Engineer: The target is the ribosomal-protein-alanine acetyltransferase from Shimia thalassica.
Target sequence: MIPAGVLQFAPSTEASAIELAELRALAMKPGLTRLGRYDDTRVRSRFLETFSPEHTTQVLDNGLLAAFFVLREQDDHLLLDHLYVHPDWQGQNIGRRVINHVIDQSSTKGLPVRLMALKESPANQFYQSCGFHKTGETAFDILYERPLP
Starting binder, the first running best: MAFGESDDSPRDPSEYEEAREKRLPRLREILKEYAKNPDSKSPSPPQEAYYRFIAALLLEAGFMDPEMLALLRR

Here is the predicted structure of the unmutated complex.
């Protein structure tokens, strides 16, 4: 893949639902397979059954979908839900560039950011490098928060 | 790579179910609009997969109606 240029952050629509579900499936498959939890139908239905275009941002490189994320404002934090980078853009800091965008939102709104990552996923080290701190865990996930400065 | 992921189990099952119940009526309207659109006779492979998936979801949830069942048999 050619290195990504300037990324466009654009709101999602219903028309994108399938492309987003396919990206999620591609991104989650290695981790879920490692945990014995991968299911073709469930990985798509979990997304599509609760898809909220109004909270979903697509990250485009020359019109191509490089990533997407969901950011929800809660009472006392921003919840970063569903951050996925397309495999063809791996190694191009897309995840960091998204997190920088989210950090800007965190500062503007005066709210910390929370998320969770699948246990033993490379995402854990990535989020820690972005200033996220472990706050707990479930059977399959590590919980994180990045506090306000 | 997947960032900020869960294990495919809902973190809060009641919140997940509430969101799903709000979403299902929207999916039903999406499928009905698709069924009435002339483009439904020649969908792209991704569109066909999406609409078949929506129909299966709605059938399992008890939100399907006879008009939409006919679409699945094409």
């Amino acid at each position: 893949m050619i290195p990504a240029g300037v990324l466009q952050f654009a709101p999602s629509t219903e028309a994108s639902a399938i492309e987003l579900a396919e990206l999620r499936a591609l991104a989650m498959k290695p981790g879920l397979t490692r945990l014995g939890r991968y299911d073709d139908t469930r990985v798509r239905s979990r997304f599509l059954e609760t898809f909220s275009p109004e909270h979903t941002t697509q990250v485009l490189d020359n019109g191509l979908l490089a990533a997407f994320f969901v950011l929800r404002e809660q009472d006392d934090h921003l919840l970063l839900d569903h951050l996925y980078v397309h495999p063809d853009w791996q190694g191009q800091n897309i995840g960091r560039r998204v997190i920088n965008h989210v950090i800007d939102q965190s500062s503007t709104k005066g709210l910390p950011v929370r998320l969770m990552a699948l246990k033993e996923s490379p995402a854990n080290q990535f989020y820690q490098s972005c200033g996220f701190h472990k706050t707990g865990e479930t059977a399959f996930d590590i919980l994180y928060e990045r506090p306000l400065p | 790579m997947a960032f900020g992921e869960s294990d495919d189990s809902p973190r809060d099952p009641s919140e997940y179910e509430e969101a799903r119940e709000k979403r299902l009526p929207r999916l039903r309207e999406i499928l009905k609009e698709y069924a009435k659109n002339p483009d439904s006779k020649s969908p792209s492979p991704p569109q066909e997969a999406y609409y078949r998936f929506i129909a299966a979801l709605l059938l399992e949830a008890g939100f399907m109606d006879p008009e939409m069942l006919a679409l699945l048999r094409r």

Analyst: Everything said here about structure and binding is a structural model's prediction: likely, but not verified by any measurement.

Engineer: Is L27->E likely to be harmful to binding? It puts an acid in place of a greasy side chain in the binder's helix 1.

Analyst: Yes, likely harmful: the variant is predicted to bind worse, so the running best keeps L27. In that design L27 only grazes the target's L48, and with E27 the model settles on no reliable pose, so there are no new contacts to read. A charge where a greasy side chain was is a plausible cause, but so slight a contact doesn't explain much.

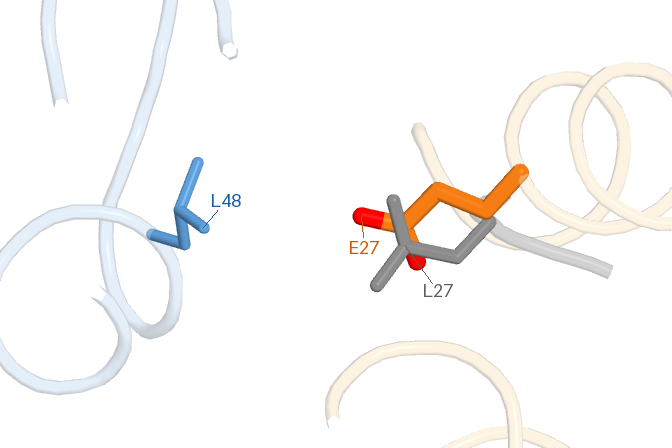
Close-up of L27->E, with the old side chain in gray, the new one in orange and the target's L48 in blue. Here and below, any dashes link polar atoms that lie close in one sampled model; the text counts only contacts that most of the models share.

Engineer: Next in the panel is A19->Y/R23->Y, two tyrosines in helix 1. Does the pair make the binder stick better to the target?

Analyst: No, it is predicted to make binding worse, and neither replacement is kept. Before the change, A19 rests against the target's T50. R23 does more: it forms a salt bridge with E14, its side chain hydrogen-bonds to the backbone of L48, and it lies against E49 and F51. The variant has no dependable modelled pose. Tyrosine can't replace arginine's positive charge, which may matter here, but the two replacements came together and the blame can't be divided yet.

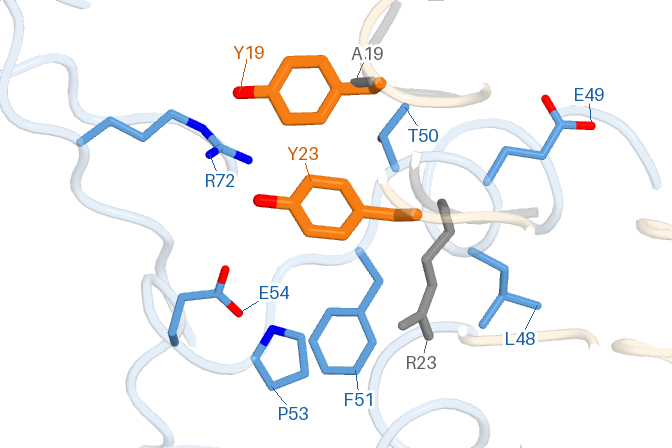
Close-up of A19->Y/R23->Y, laid onto the earlier design's pose, with target residues including L48, E49, T50, F51 and R72.

Engineer: What does A2->V do to affinity for the target? It slightly enlarges a small side chain in the N-terminal loop.

Analyst: It is predicted to leave affinity about where it was, so A2 stays in the running best. A2 touches the target's A27, M28 and Y84, while V2 holds no steady contact with the target at all. Since losing those contacts costs nothing visible in the prediction, they probably contribute little.

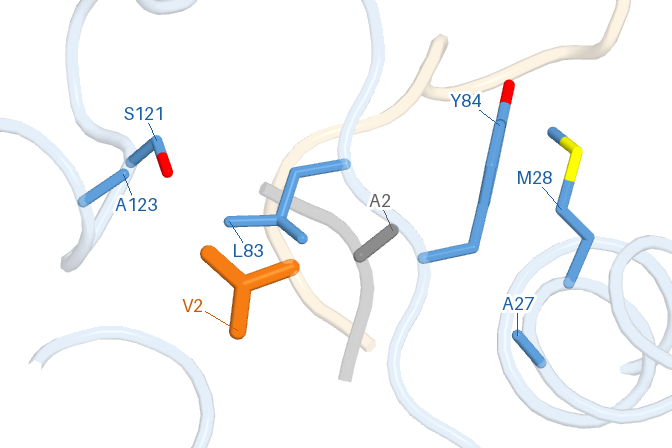
Close-up of A2->V, with target residues including A27, M28, Y84 and A123.

Engineer: Is the F3->Y/E5->R variant an improvement over the running best? One replacement keeps an aromatic ring in the loop, and the other reverses a charge.

Analyst: No, it's predicted to be on par, and the running best is unchanged. F3 pairs backbone to backbone with the target's L83 and lies against L83, A123, F126 and Y127. Y3 keeps those side-chain neighbors and adds V85 and G95, but its backbone now bonds to Y127 instead. E5 has a salt bridge with R24; R5 sits near that same R24, like charge by like charge, but forms a salt bridge with D81. One charge pairing seems to stand in for the other.

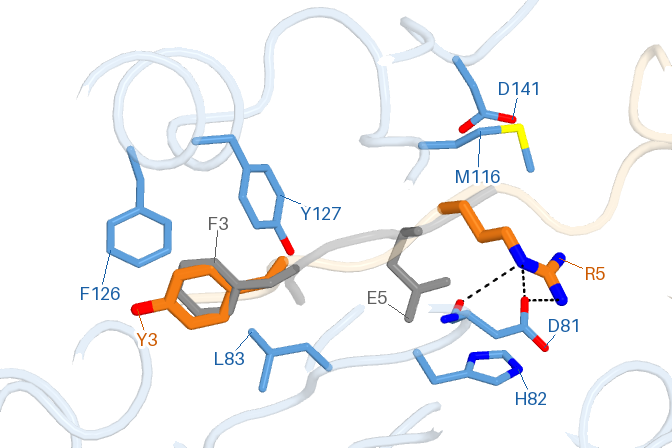
Close-up of F3->Y/E5->R, with target residues including D81, L83, F126 and Y127.

Engineer: Is R23->E likely to be harmful? This time helix 1 has a single replacement, base to acid.

Analyst: Yes, likely harmful: predicted binding is worse, and R23 stays. The arginine's salt bridge is with an acid, E14, and another acid, E49, lies beside it. A glutamate would bring negative charge toward both, which probably repels. The model finds no trustworthy pose for the variant, so that reading rests on the old contacts alone.

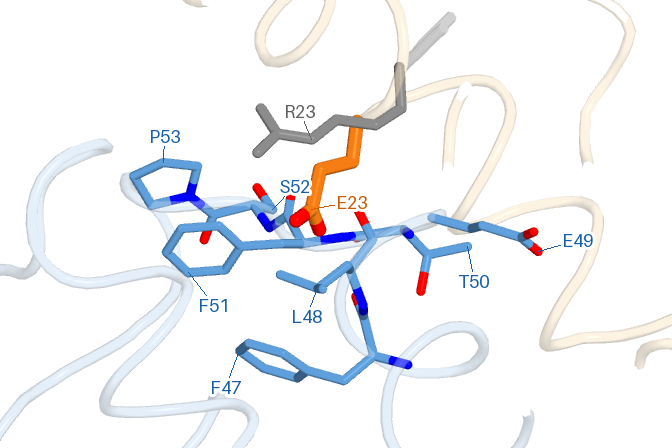
Close-up of R23->E, laid onto the earlier design's pose, with target residues including L48, E49, T50 and F51.

Engineer: Then there is G4->R/R11->E, which adds a positive charge at one loop position and reverses one at another. Does it make the binder stick better?

Analyst: No, binding is predicted to stay roughly where it was, and neither replacement is carried forward. G4 has only glancing contact with the target, and so does R4. R11 lies against M116, whereas E11 merely brushes T138 and F140. Nearby, the salt bridge to R24 passes from the binder's D8 to its D7, and Y50 gains a hydrogen bond to E14. With light contacts at both positions before and after, a small effect is unsurprising.

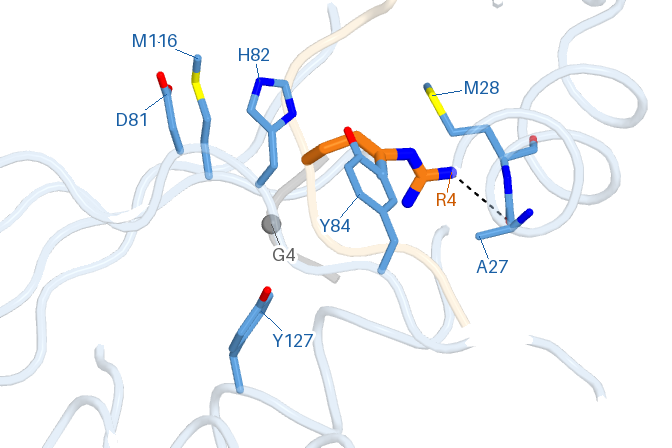
Close-up of the G4->R replacement, with target residues including M28, D81, Y84 and M116.

Engineer: What does I30->D do to affinity? It places an acid further along helix 1.

Analyst: It is predicted to reduce it, so the running best keeps I30. The isoleucine lies against the target's E14. An aspartate there would set one negative charge facing another, a likely reason for the loss, though the model offers no firm pose for D30 that would confirm it.

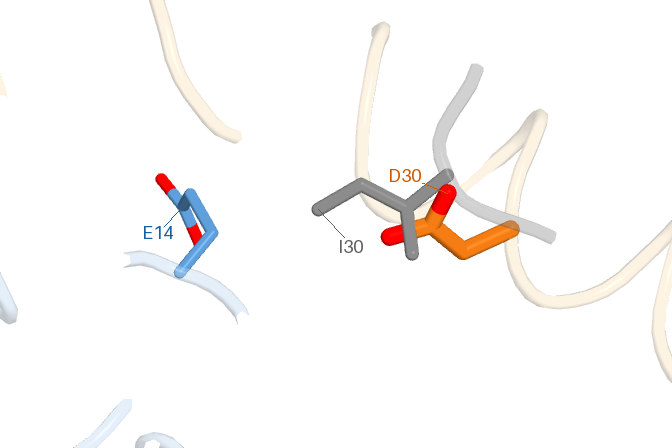
Close-up of I30->D, with the target's E14.

Engineer: Is the A19->D variant an improvement over the running best? It also adds an acid to helix 1, but at position 19.

Analyst: No, it's predicted to be on par, and A19 remains. D19 keeps the alanine's contact with T50 and gains a salt bridge with the target's R72. Meanwhile, in the loop, E5 loses its salt bridge with R24 and ends up near the like-charged D81, while D7 takes over R24 from D8. The new attraction may simply be offset by E5's poorer position.

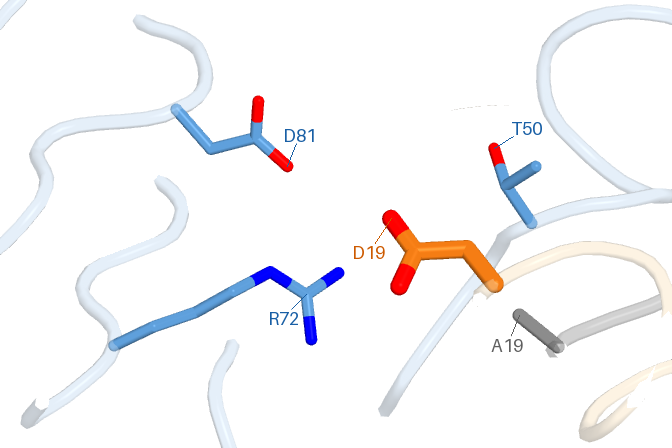
Close-up of A19->D, with the target's T50, R72 and D81.

Engineer: Is F3->A/E5->D likely to be harmful? It trims a ring down to a methyl group and shortens an acid.

Analyst: No, likely neutral: predicted binding is about the same, and the running best stands. A3 keeps the backbone pairing with L83 and still touches L83 and Y127, but loses A123 and F126. D5 keeps the salt bridge with R24 and now touches M116 rather than M28 and Y84. The surviving backbone pairing and charge pairing may be what holds the loop, though a double change can't show whether one replacement masks the other.

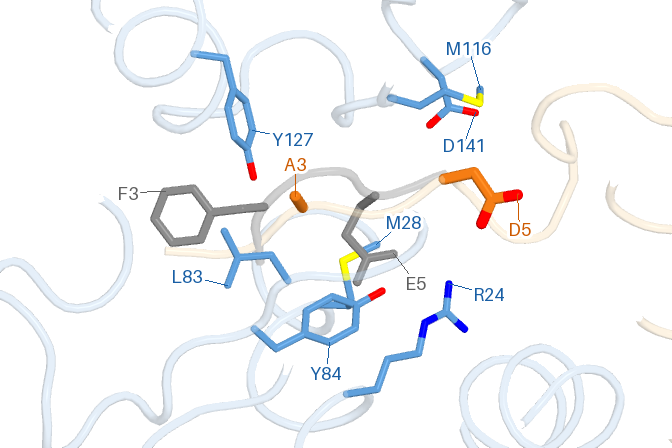
Close-up of F3->A/E5->D, with target residues including R24, L83, Y84, M116 and Y127.

Engineer: Does F3->Y on its own make the binder stick better to the target?

Analyst: No, binding is predicted to stay about level, and F3 is retained. Y3 keeps the backbone pairing with L83 and the contacts with F126 and Y127, trading A123 for V85 and G95. Both side chains are aromatic and similar in size, which probably explains why the exchange matters so little.

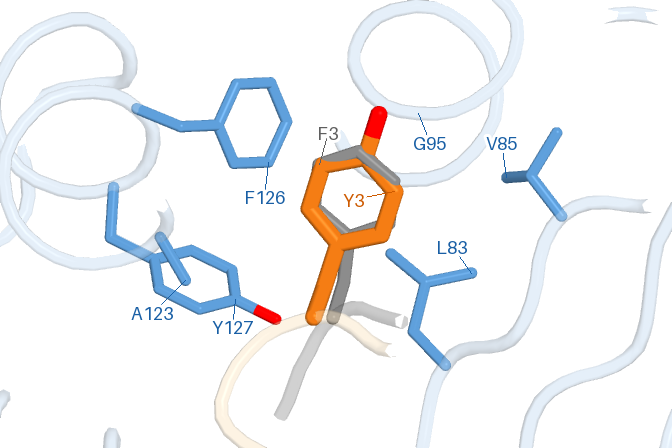
Close-up of F3->Y, with the target's L83, V85, G95, A123, F126 and Y127.

Engineer: What does A2->P do to affinity? It puts a rigid residue near the start of the loop.

Analyst: It is predicted to leave affinity roughly alone, so A2 stays. P2 has no steady contact with the target, and the neighboring M1 loses its backbone pairing with V85. Even so, the prediction barely moves. As with V2, this end of the binder appears to carry little of the modelled binding.

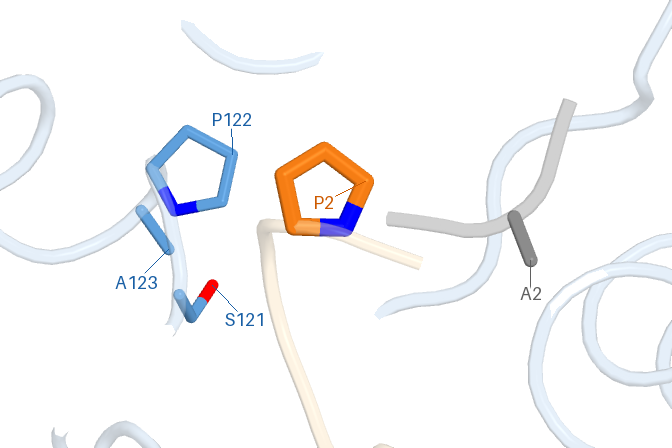
Close-up of A2->P, with the old binder laid onto the new pose and the target's S121, P122 and A123.

Engineer: Is the R11->M/R23->L variant an improvement? It swaps two arginines, one in the loop and one in helix 1, for greasy side chains.

Analyst: No, it's a large step backward in the predictions, and both arginines stay. R11 touches only M116, while R23 has its salt bridge with E14 and its bond to the L48 backbone. Leucine can make neither of those, which is a plausible part of the loss. Still, the model reaches no convincing pose, and R11->M may share the blame.

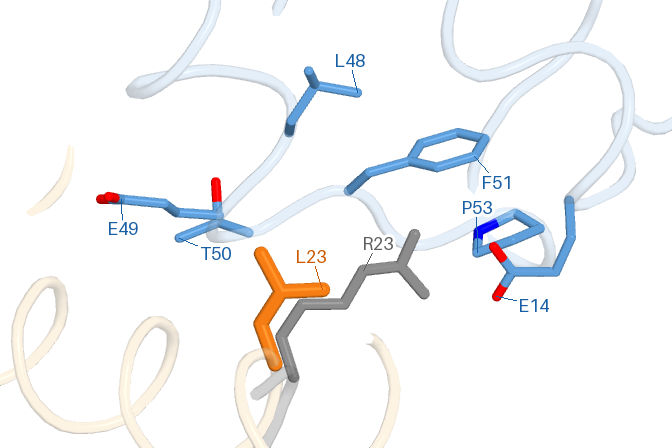
Close-up of the R23->L replacement, laid onto the earlier design's pose, with target residues including E14, L48, E49 and F51.

Engineer: Is R20->H likely to be harmful? It replaces a long basic side chain in helix 1 with a shorter ring.

Analyst: Yes, likely harmful: binding is predicted to be worse, and R20 is kept. R20 lies against the target's E49 and forms a salt bridge with it. Histidine is shorter and often uncharged, so it is probably a poorer partner for that acid. The model gives no reliable pose for H20.

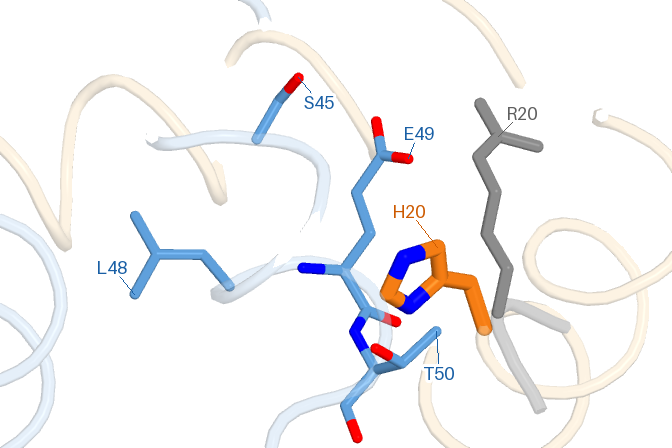
Close-up of R20->H, laid onto the earlier design's pose, with the target's S45, L48, E49 and T50.

Engineer: Does L57->I make the binder stick better? It exchanges one greasy side chain for another of the same size in helix 2.

Analyst: Yes, it is predicted to improve binding by a large margin, and I57 enters the running best. L57 touches only E49, whereas I57 touches S45, L48 and E49. The loop's charges also rearrange: D7 now pairs with R24 and D8 with R37, while E5 loses R24. The different branching may fit this patch better, but these contacts don't fully explain so large a gain.

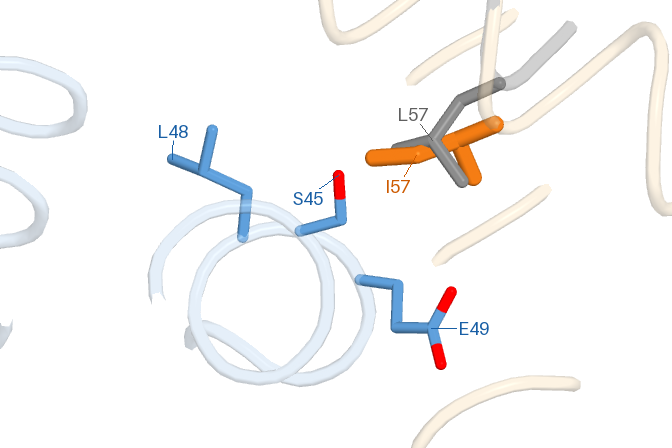
Close-up of L57->I, with the target's S45, L48 and E49.

Engineer: What does R11->Y do to affinity, now that the running best carries I57?

Analyst: It is predicted to raise it, so Y11 joins I57. In the I57 design, R11 has a salt bridge with D81 and touches M116. Y11 gives up that salt bridge but lies against R114, L115, M116 and L143, with hydrogen bonds to T135 and to the backbone of Y144. Tyrosine offers both a broad ring and a polar group, which probably suits this mixed surface.

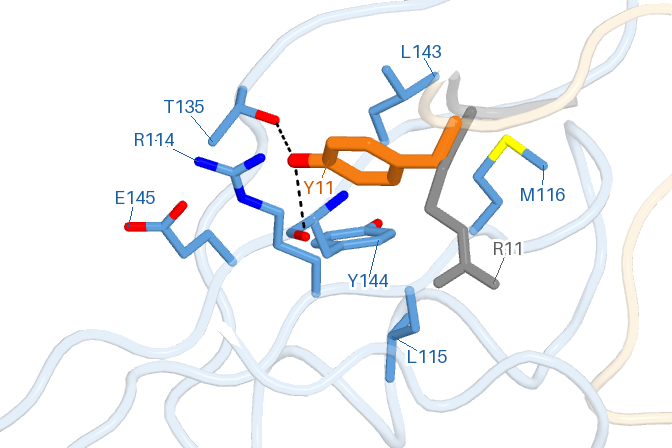
Close-up of R11->Y, with the old binder laid onto the new pose and target residues including R114, M116, T135, L143 and Y144.

Engineer: Is the E5->P/F53->L variant an improvement over the running best? It removes an acid from the loop and a ring from helix 2.

Analyst: Yes, a predicted improvement, and both replacements are carried forward. In the running best, E5 sits near the like-charged D81; P5 removes that charge yet keeps the backbone hydrogen bond to R24 and the contact with M116. L53 still touches T41, R44 and L48 but gives up I18. Relief of the repulsion at D81 is a reasonable guess, but the replacements were never separated, so neither can claim the gain.

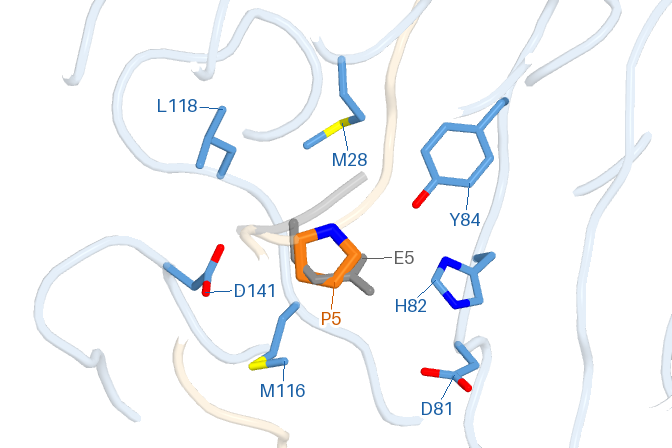
Close-up of the E5->P replacement, with target residues including M28, D81, Y84 and M116.

Engineer: Is S6->W/D12->N likely to be harmful? A small loop residue becomes a very large one, and an acid becomes its neutral counterpart.

Analyst: Yes, likely very harmful: predicted binding is far worse, and S6 and D12 stay. S6 bonds to D141 through both its backbone and its side chain. W6 keeps only the backbone bond, though it gains contact with L32, R37, L118 and F140. N12 just grazes M116, where D12 had no steady contact. Around them, P5 loses its backbone bond to R24 and D7 its salt bridge with the same residue. The bulky ring may be disturbing its neighbors, though D12->N can't be ruled out as a contributor.

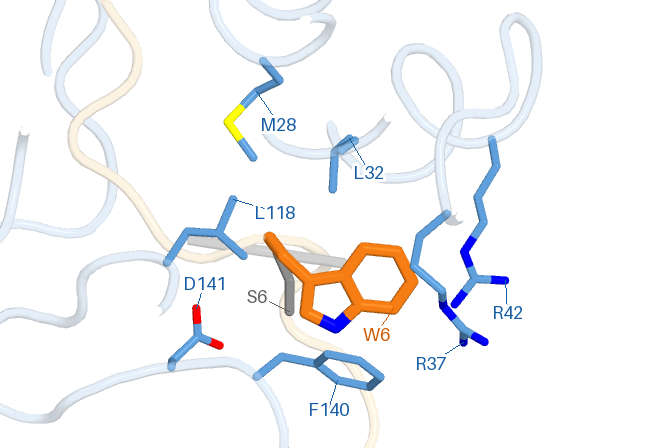
Close-up of the S6->W replacement, with target residues including L32, R37, L118, F140 and D141.

Engineer: And does A19->Y, by itself this time, make the binder stick better?

Analyst: No, binding is predicted to stay about the same, so A19 remains. Y19 keeps the contact with T50, adds R72 and L79, and hydrogen-bonds to Q74, yet none of this registers as a gain, and the contacts don't say why. The result does shift suspicion for the earlier A19->Y/R23->Y loss toward R23->Y, although the background has changed since then.

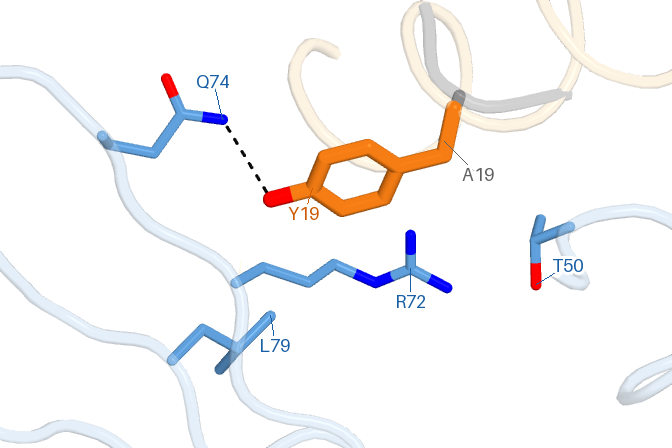
Close-up of A19->Y, with the target's T50, R72, Q74 and L79.

Engineer: Which design stands as the overall best?

Analyst: The one carrying L57->I, R11->Y, E5->P and F53->L. It is predicted to bind far better than the starting design, and its modelled interface is confident.
Final binder: MAFGPSDDSPYDPSEYEEAREKRLPRLREILKEYAKNPDSKSPSPPQEAYYRLIAAILLEAGFMDPEMLALLRR

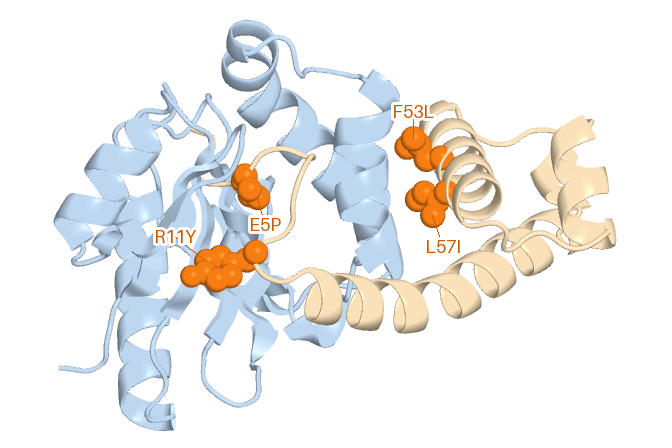
The whole final complex, with the target in pale blue, the binder in pale orange and the side chains that differ from the start as orange spheres.

Engineer: So what does this target want from a binder?

Analyst: In helix 1, the predictions favor long, positively charged side chains facing the target's acids. R23 reaches E14, E49 and the L48 backbone, and every variant that replaces it is predicted to be worse, though only R23->E tests it alone. R20 answers E49, and histidine is a poor substitute. Acids are best avoided at 27 and 30, but position 19 is permissive: alanine, aspartate and, in the later background, tyrosine all come out level.

In helix 2, position 57 favors isoleucine against S45, L48 and E49, the clearest single gain. Leucine at 53 is acceptable beside T41, R44 and L48, but its own share is unknown.

In the loop, position 11 favors tyrosine, which combines greasy contact around M116 and L143 with hydrogen bonds. Position 6 seems to want something small and polar beside D141; tryptophan is a risk, with the doubt that D12->N came along. Proline at 5 works in company with L53, and avoids placing an acid near D81. D7 and D8 face the basic R24, R37 and R42, so their negative charges look worth keeping, though neither was varied. Position 3 pairs through its backbone with L83 and accepts phenylalanine or tyrosine equally; alanine was level too, but only alongside E5->D. Position 2 tolerates valine and proline, so it is a poor place to look for gains.

The broader lesson is that more contacts don't guarantee better predicted binding: W6 and Y19 both add them without any benefit. What the predictions favor is matching charge to charge, filling greasy patches with side chains that fit, and leaving the loop's backbone bonds undisturbed.